Engineer: The target is a DUF1292 domain-containing protein from Halobacteria.

Target sequence: MATDDPTIGDVTFDELESVDQYEATFTGALDGDEVTLTYTLESAVAPEEDEAVYVPGDAELDQVLIQADSYEFETDDRETVRFSGTDDDGDDLFLTYVFAEAEDADENQVGLDVDA

Starting minibinder: MSEKEKARRLFVMMRIIARRAKGSSPELYERMKRAFRKMYEENKEDVLRVLREEPELIKYSASPEGYEAIMERYGNLDEAFEAFFEKIDELRR

Predicted starting complex, target first:
């Protein structure tokens, strides 16, 4: 019997609870128990550029609008998720969020192994 | 924002910096470091309290490099963050 921690892949994702320029929060279940998963913004990139236009801490993030129903997980292990959005000029952005933590219904941290 | 959330955001920023290290221009890297230092200085007391009271939480928030740096220098965060950035500089080469 192998000893292993649960992974993000062991969670059954339910729905996106909220998203803003700092965090995205999903609800889900681990072994039938409710969990909340928080992803934190890693970068925003214009579609035709390789380098991030915004990173955490940039004041210009206040102006970014996010299309909440436009997300997709970038990897099978769901470590990163990407949303579509726009800057203050209306130009397209892709916003990548990285897994930060999971909590149970009592707000206790649930340890998930990112490398499944 | 709670003390736990402030500390978590700082530790996650270490992970983001580590993930972006190779792909970032020198200018972008300096922007991230400056943002990190500002967040740390504004929340230093809360971060220290979380480290004393709930050290296990760092394990899941920070990068391996960040976690190691902090745990090896517990109680001296200035040294820990300097060691972390020195490690990241090595990864950027």
């Amino acid at each position: 019997m192998a000893t292993d921690d649960p992974t993000i892949g062991d969670v059954t994702f339910d729905e996106l609870e909220s998203v803003d320029q700092y965090e995205a929060t999903f609800t889900g279940a681990l072994d039938g128990d409710e969990v909340t998963l928080t992803y934190t913004l890693e970068s925003a990139v214009a579609p035709e550029e390789d380098e991030a236009v915004y990173v955490p801490g940039d004041a210009e993030l206040d102006q970014v609008l996010i299309q909440a129903d436009s997300y997709e997980f970038e990897t099978d292990d769901r470590e990163t998720v990407r949303f579509s959005g726009t800057d203050d000029d209306g130009d397209d952005l892709f916003l990548t969020y990285v897994f930060a933590e999971a909590e149970d219904a009592d707000e206790n941290q649930v340890g998930l192994d990112v490398d499944a | 924002m709670s003390e736990k959330e402030k500390a978590r955001r700082l530790f996650v920023m270490m992970r983001i910096i580590a993930r972006r290290a190779k792909g970032s221009s020198p200018e972008l890297y300096e922007r991230m470091k400056r943002a990190f230092r500002k967040m740390y200085e504004e929340n230093k007391e809360d971060v220290l309290r979380v480290l004393r009271e709930e050290p296990e939480l760092i394990k899941y928030s920070a990068s391996p490099e960040g976690y190691e740096a902090i745990m090896e220098r517990y109680g001296n965060l200035d040294e820990a963050f300097e060691a972390f950035f020195e490690k990241i500089d090595e990864l950027r080469r």

Analyst: All structures and binding outcomes here are computed predictions, so experiments might show something different.

Engineer: Would the binder mutations R9->N, V12->L and S25->I leave binding unaffected?

Analyst: No, predicted binding drops sharply. In the starting design, our baseline, R9 forms a salt bridge with target E23 and V12 rests against target T40 and A100, both from helix 1. Loop residue S25 hydrogen-bonds to target E51. The variant has no reliable pose, but losing a positive charge and a hydroxyl beside acidic partners plausibly hurts.

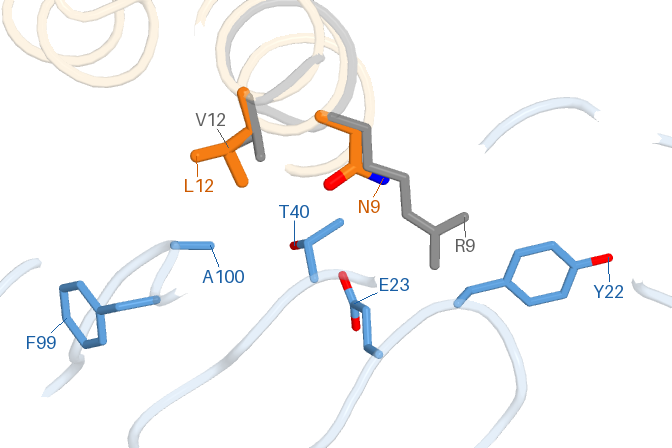
V12->L and R9->N overlaid on the baseline pose, with old side chains gray, new ones orange, and target residues including E23, T40 and A100 blue. Throughout, dashed lines are the polar contacts of just the one model drawn; the discussion ignores those that don't recur across predictions.

Engineer: Is R20->Y affinity-enhancing, reducing or neutral?

Analyst: Affinity-reducing, as modelled. R20 in helix 1 lies against target E42. Where tyrosine would sit is uncertain, though a bulky aromatic ring may suit that acidic spot poorly.

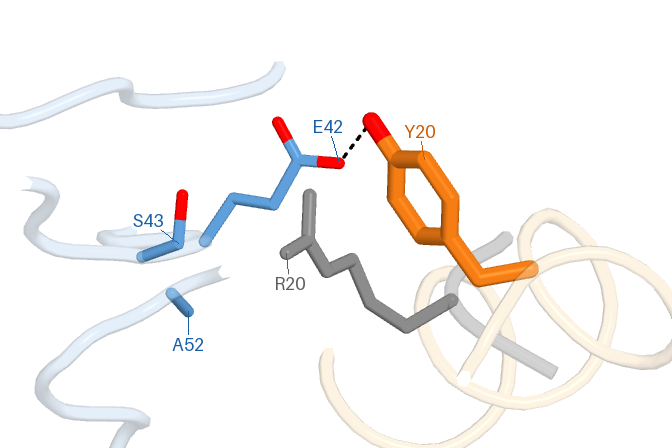
R20->Y with target E42, S43 and A52.

Engineer: How does I16->L with R19->H and Y60->M rank against the baseline?

Analyst: Far below it in predicted binding. I16 contacts target E42 and P56, R19 bridges to target E42 and E79, and Y60 in helix 3 meets target Q109 and G111. Short, mostly neutral histidine is unlikely to replace those salt bridges, but the new contacts are unresolved and any of the mutations could contribute.

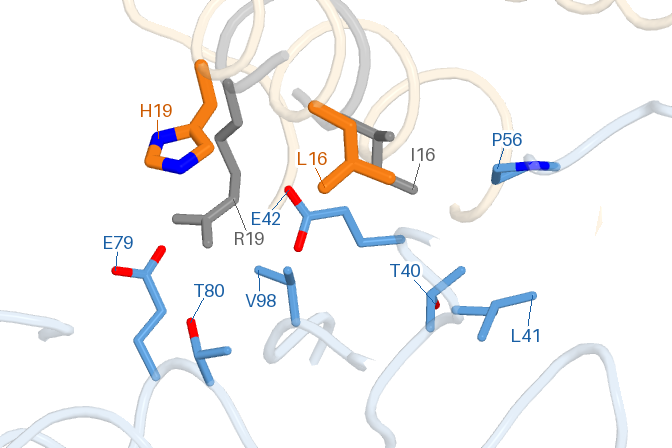
I16->L and R19->H with target E42, P56, E79 and V98.

Engineer: R15->Y, R19->Q and A35->M: good or bad idea for binding?

Analyst: Bad idea; computed binding falls steeply. R15 hydrogen-bonds to the backbone of target F99, while A35 in helix 2 only grazes target P56 and G57. No dependable pose emerges. Glutamine lacks the charge behind R19's salt bridges, which is one possible cause.

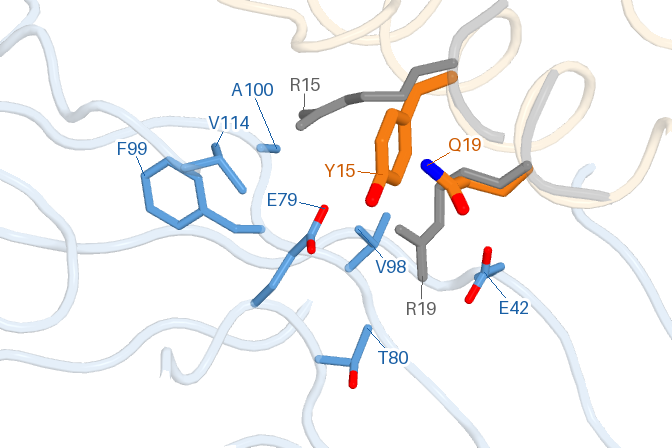
R19->Q and R15->Y overlaid on the baseline pose, with target E42, E79 and F99.

Engineer: Do M13->I, R19->Y and R31->K strengthen binding?

Analyst: No, it is predicted to get much weaker. M13 leans on target P56, and R31 in helix 2 pairs with target D58. Lysine keeps that charge with less reach, while tyrosine removes the charge at 19. The variant cannot be placed reliably, and the effects cannot be separated.

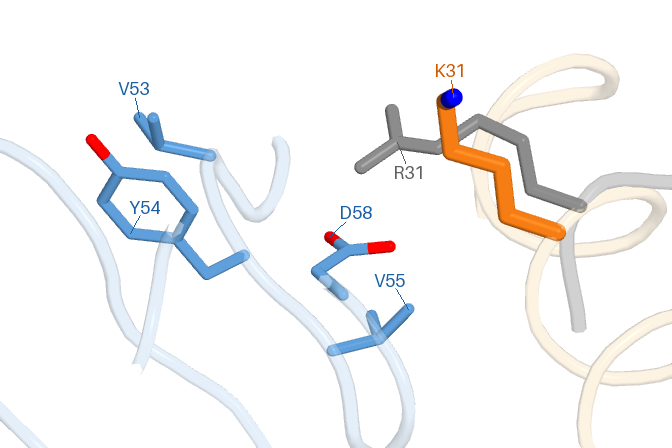
R31->K overlaid on the baseline pose, with target V53, Y54, V55 and D58.

Engineer: What is the expected outcome of R15->M, R20->Y and L57->F?

Analyst: Likely impaired binding, with an uncertain pose. Methionine cannot donate R15's hydrogen bond to target F99, and the original L57 in helix 3 only brushes target Q109. R20->Y was unfavorable alone, so this round says little about the other two.

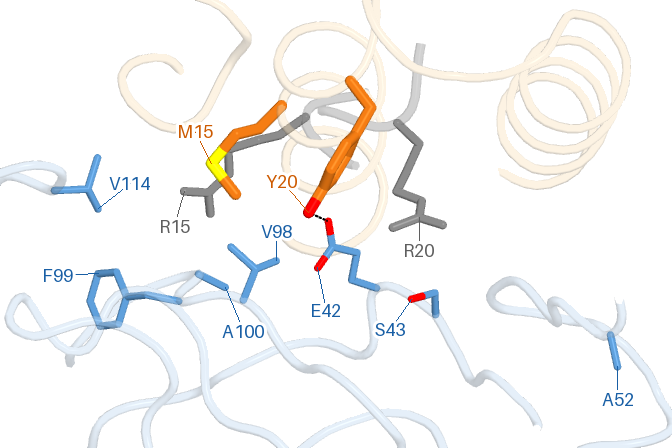
R20->Y and R15->M with target E42, V98 and F99.

Engineer: Would L28->F and R31->F leave binding unchanged?

Analyst: No, a large drop is predicted. L28 in helix 2 sits against target E51 and V55. The rings' positions are unclear, but they may crowd this polar patch, and phenylalanine cannot keep R31's salt bridge to target D58.

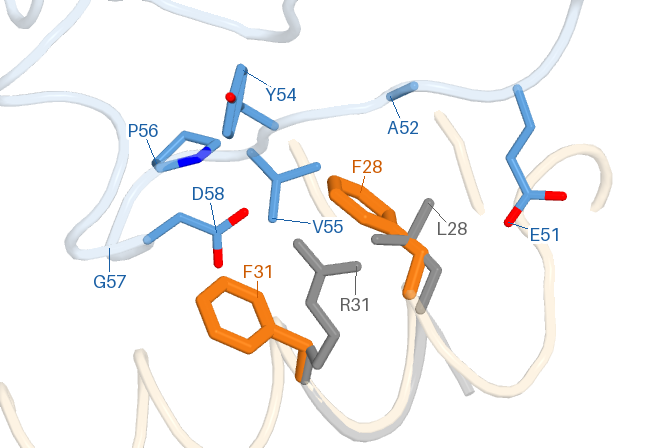
R31->F and L28->F overlaid on the baseline pose, with target E51, V55 and D58.

Engineer: How would you categorise V12->N with M32->L?

Analyst: Affinity-neutral in the prediction, so the starting design remains the baseline. N12 keeps valine's contacts with target T40 and A100, and L32 keeps methionine's with target V55. Elsewhere, binder K4 gains a salt bridge to target E103 and binder L28 leaves target E51. Replacements of roughly similar size seem tolerated here.

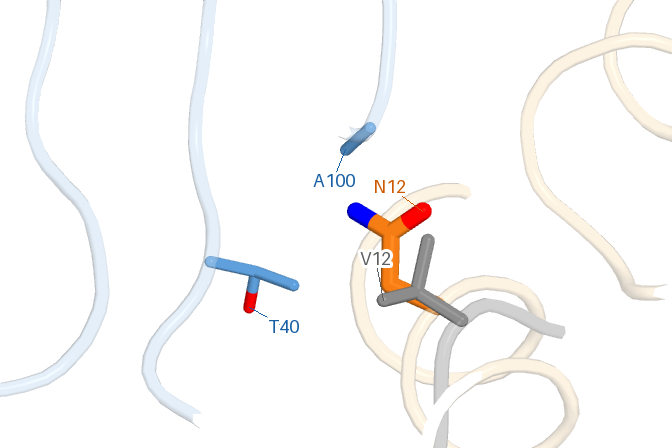
V12->N with target T40 and A100.

Engineer: Where does L57->H with S61->L rank?

Analyst: Above the baseline in predicted binding, and both carry forward. These helix 3 positions previously only skimmed target Q109 and A100. Now H57 hydrogen-bonds to target E101 and lies against target Q109, making a backbone hydrogen bond there too, while L61 packs against target E101. Binder R8 and Y60 also gain contact with target A100 and L112, respectively. Helix 3 appears better seated, though the credit belongs to the pair.

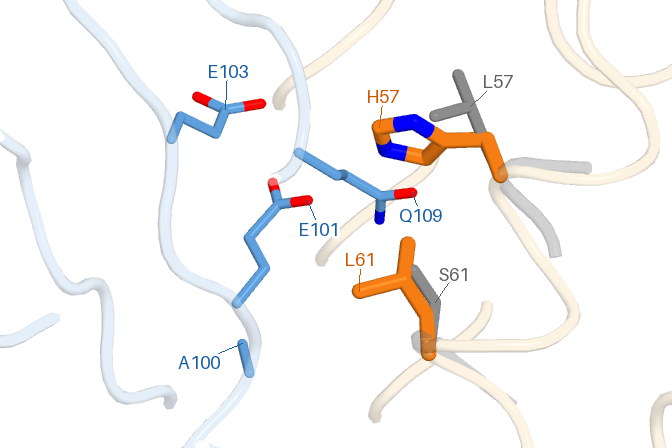
L57->H and S61->L with target A100, E101 and Q109.

Engineer: Are R8->P and R19->N a good idea or a bad one?

Analyst: A bad one; modelled binding drops. R8 bridges to target E23 and E101, and R19 to target E42 and E79, but neither replacement holds a steady contact. The pose shifts, and binder S25 and L28 lose target E51. Beyond the lost charges, proline may disturb helix 1.

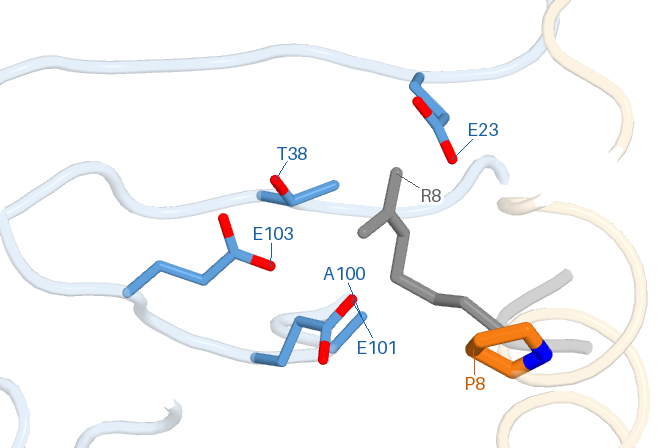
R8->P with target E23, T38, A100 and E101.

Engineer: Does R8->I with Y60->W tighten binding?

Analyst: No, computed binding is far weaker. I8 still touches target E101 but forms no salt bridges. W60 keeps target L112 and trades Q109 for G111 and D113. Binder R15 gains a bridge to target E79, yet H57 loses its backbone bond to target Q109 and L61 leaves target E101. Lost charge and a larger ring unsettling helix 3 could both matter.

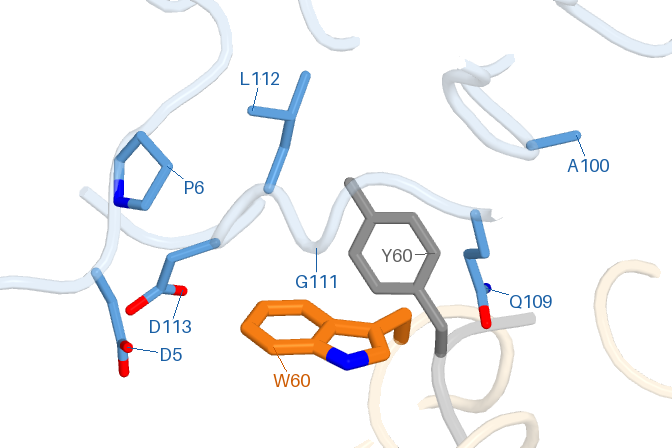
Y60->W with target Q109, G111, L112 and D113.

Engineer: What should we expect from R9->E, L28->W and L61->A?

Analyst: Binding is expected to be severely impaired. R9's contacts with target Y22 and E23, L28's with target E51 and L61's with target E101 give way to glancing touches. Binder M13, R20 and H57 lose contacts too. Glutamate may be repelled by target E23, and alanine may be too short to replace leucine, but neither is tested alone.

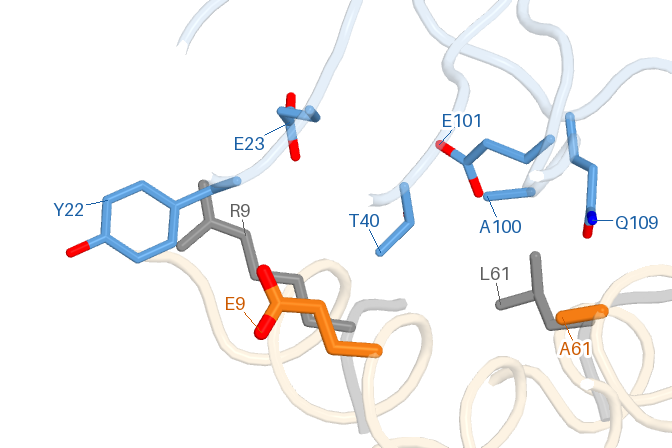
R9->E and L61->A with target Y22, E23 and E101.

Engineer: Is it true that S24->A would leave binding unaffected?

Analyst: Yes, essentially, by prediction. This loop serine hardly reaches target E51, and alanine makes no lasting contact, so there seems little to lose locally. Binder H57's hydrogen bond to target E101 disappears without an evident cost. The baseline keeps S24.

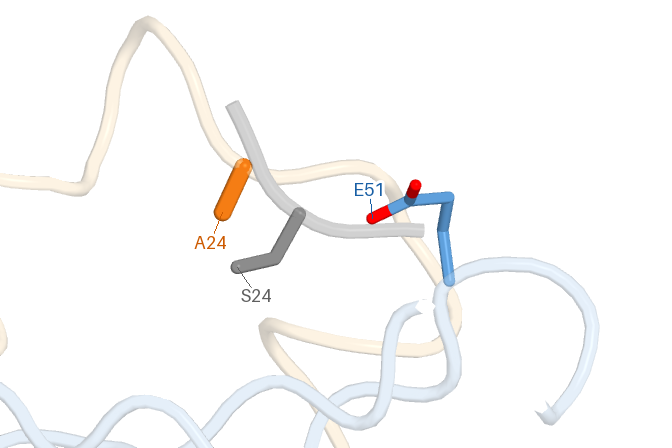
S24->A with target E51.

Engineer: Which category fits V12->L, G23->R and L28->K?

Analyst: Predicted affinity-reducing. Glycine scarcely met the target, whereas R23 bridges to target E79. K28 leaves target E51 for a bridge to E42, and L12 trades target T40 for E101. The pose shifts, and despite further new polar contacts, binder R8 stops packing against target A100 and E101, and R15 loses target F99. Added salt bridges apparently need not make up for a displaced interface.

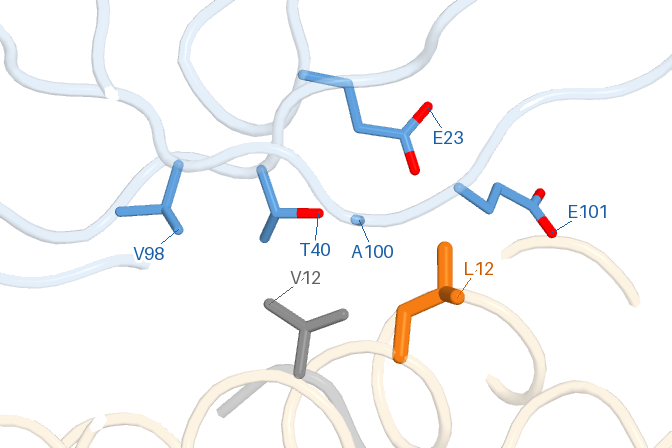
V12->L with target T40, A100 and E101.

Engineer: How do R9->H, R15->K and I16->V rank together?

Analyst: Below the baseline in modelled binding. H9 loses the bridge to target E23, and the smaller V16 keeps target E42 but loses V98. K15 preserves the bond to target F99 and touches V98. Binder H57 and L61 also shed contacts. That suggests positions 9 and 16 more than 15, without isolating either.

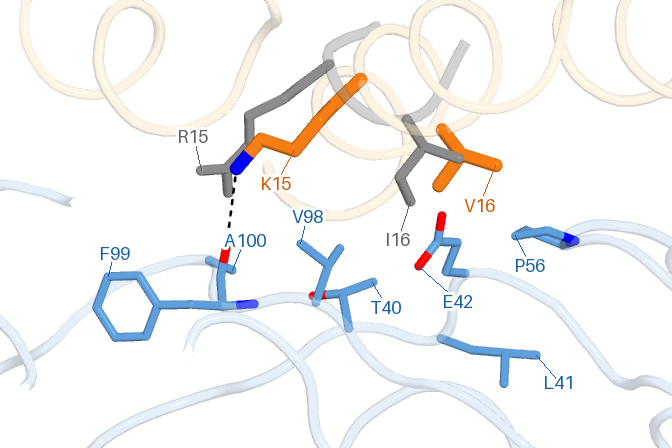
I16->V and R15->K with target E42, V98 and F99.

Engineer: R20->N, A69->I and D89->E: good or bad for binding?

Analyst: Good; predicted affinity rises, and all three join the baseline. Where arginine only lay against target E42, N20 hydrogen-bonds to it, so a compact donor may fit better. Positions 69 and 89, in helices 4 and 5, have no stable target contact before or after, but could contribute indirectly.

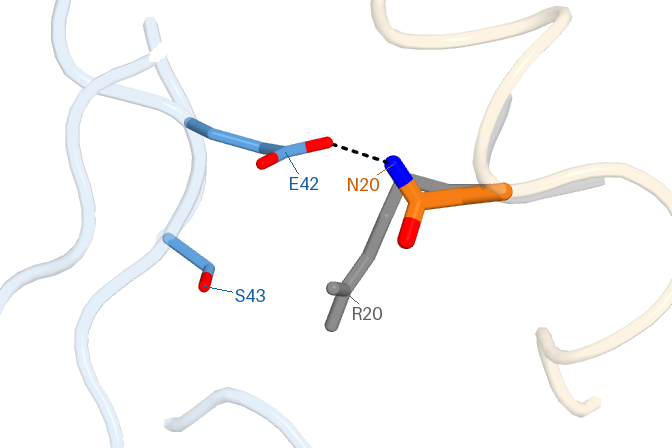
R20->N with target E42 and S43.

Engineer: Does M13->F strengthen binding?

Analyst: Yes, it is predicted to, and F13 carries forward. Both side chains contact target P56, so the contacts alone do not explain the gain. Aromatic rings often stack well on proline, and phenylalanine has less flexibility to lose than methionine, which may account for it.

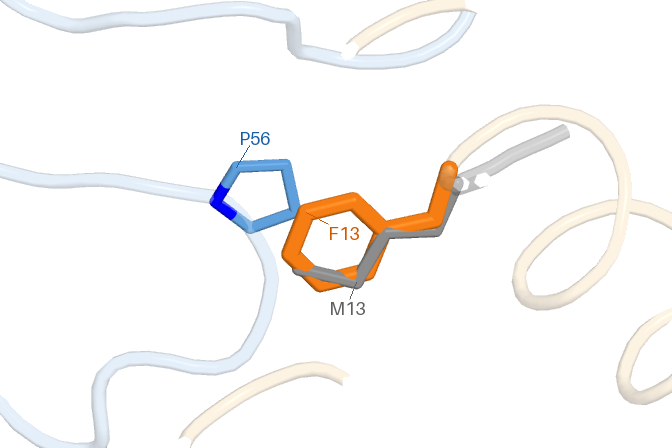
M13->F with target P56.

Engineer: What is the expected result of I16->K?

Analyst: Greatly impaired binding is expected. Isoleucine packs against target E42 and V98. Lysine gains a salt bridge to target E42 and hydrogen bonds to the target backbone at L41, E42 and Y54, but swaps V98 for V53. Binder S25 and R31 lose their hydrogen bonds to target E51 and V53. Burying a charge in place of a hydrophobic group may cost more than the new bonds return.

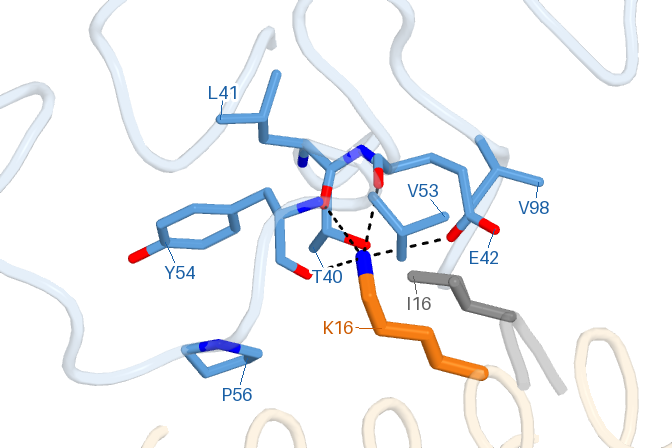
I16->K with target L41, E42, V53, Y54 and V98.

Engineer: Would L48->K leave binding as it is?

Analyst: Yes, predicted binding is about the same. Neither residue at this helix 2 position steadily contacts the target, which probably explains it. The baseline keeps L48.

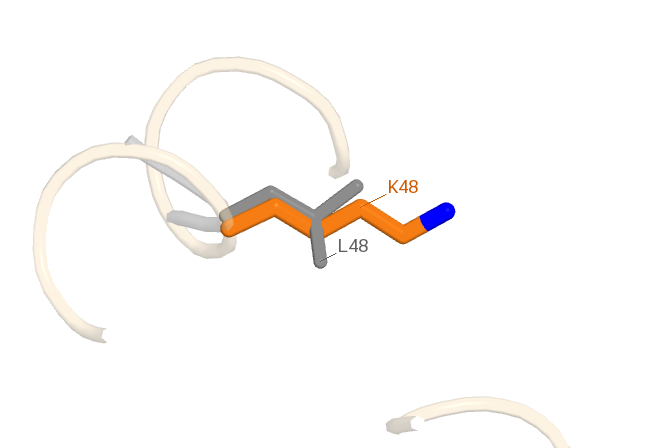
L48->K, with no target residue near enough to draw.

Engineer: Which design is best overall?

Analyst: The one carrying M13->F, R20->N, L57->H, S61->L, A69->I and D89->E. Its interface is confidently modelled, and its predicted binding is far better than the starting design's.

Final sequence: MSEKEKARRLFVFMRIIARNAKGSSPELYERMKRAFRKMYEENKEDVLRVLREEPEHIKYLASPEGYEIIMERYGNLDEAFEAFFEKIEELRR

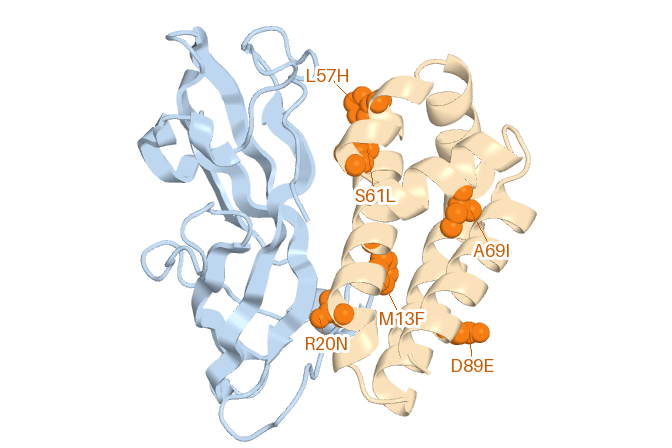
The final complex, with the target pale blue, the binder pale orange and side chains changed from the start as orange spheres.

Engineer: What does this target want from a binder?

Analyst: The predictions favor arginines facing its acidic surface, around a nonpolar center. On binder helix 1, R8 and R9 pair with target E23, R8 also with E101, and R19 with target E42 and E79, while R15 donates a hydrogen bond to the target's F99 backbone. Between them, the favored choices are a compact residue at 12, an aromatic ring at 13 against target P56, and hydrophobic isoleucine at 16 against target V98. A small polar donor at 20 appears to suit target E42.

Further along the binder, S25 and L28 meet target E51, R31 pairs with target D58, and M32 and M39 cover target V55 and P56. On helix 3, hydrogen-bonding H57 and nonpolar L61 are favored together at target E101, with Y60 against the target's Q109 to L112 loop.

The predictions disfavor lysine at 16 and tyrosine at 20, each tested alone. Every variant replacing R8, R9, R15, R19, L28, R31 or Y60 also fares worse, though always alongside other mutations. Added positive charge is not favored when it comes at the expense of existing packing and hydrogen bonds.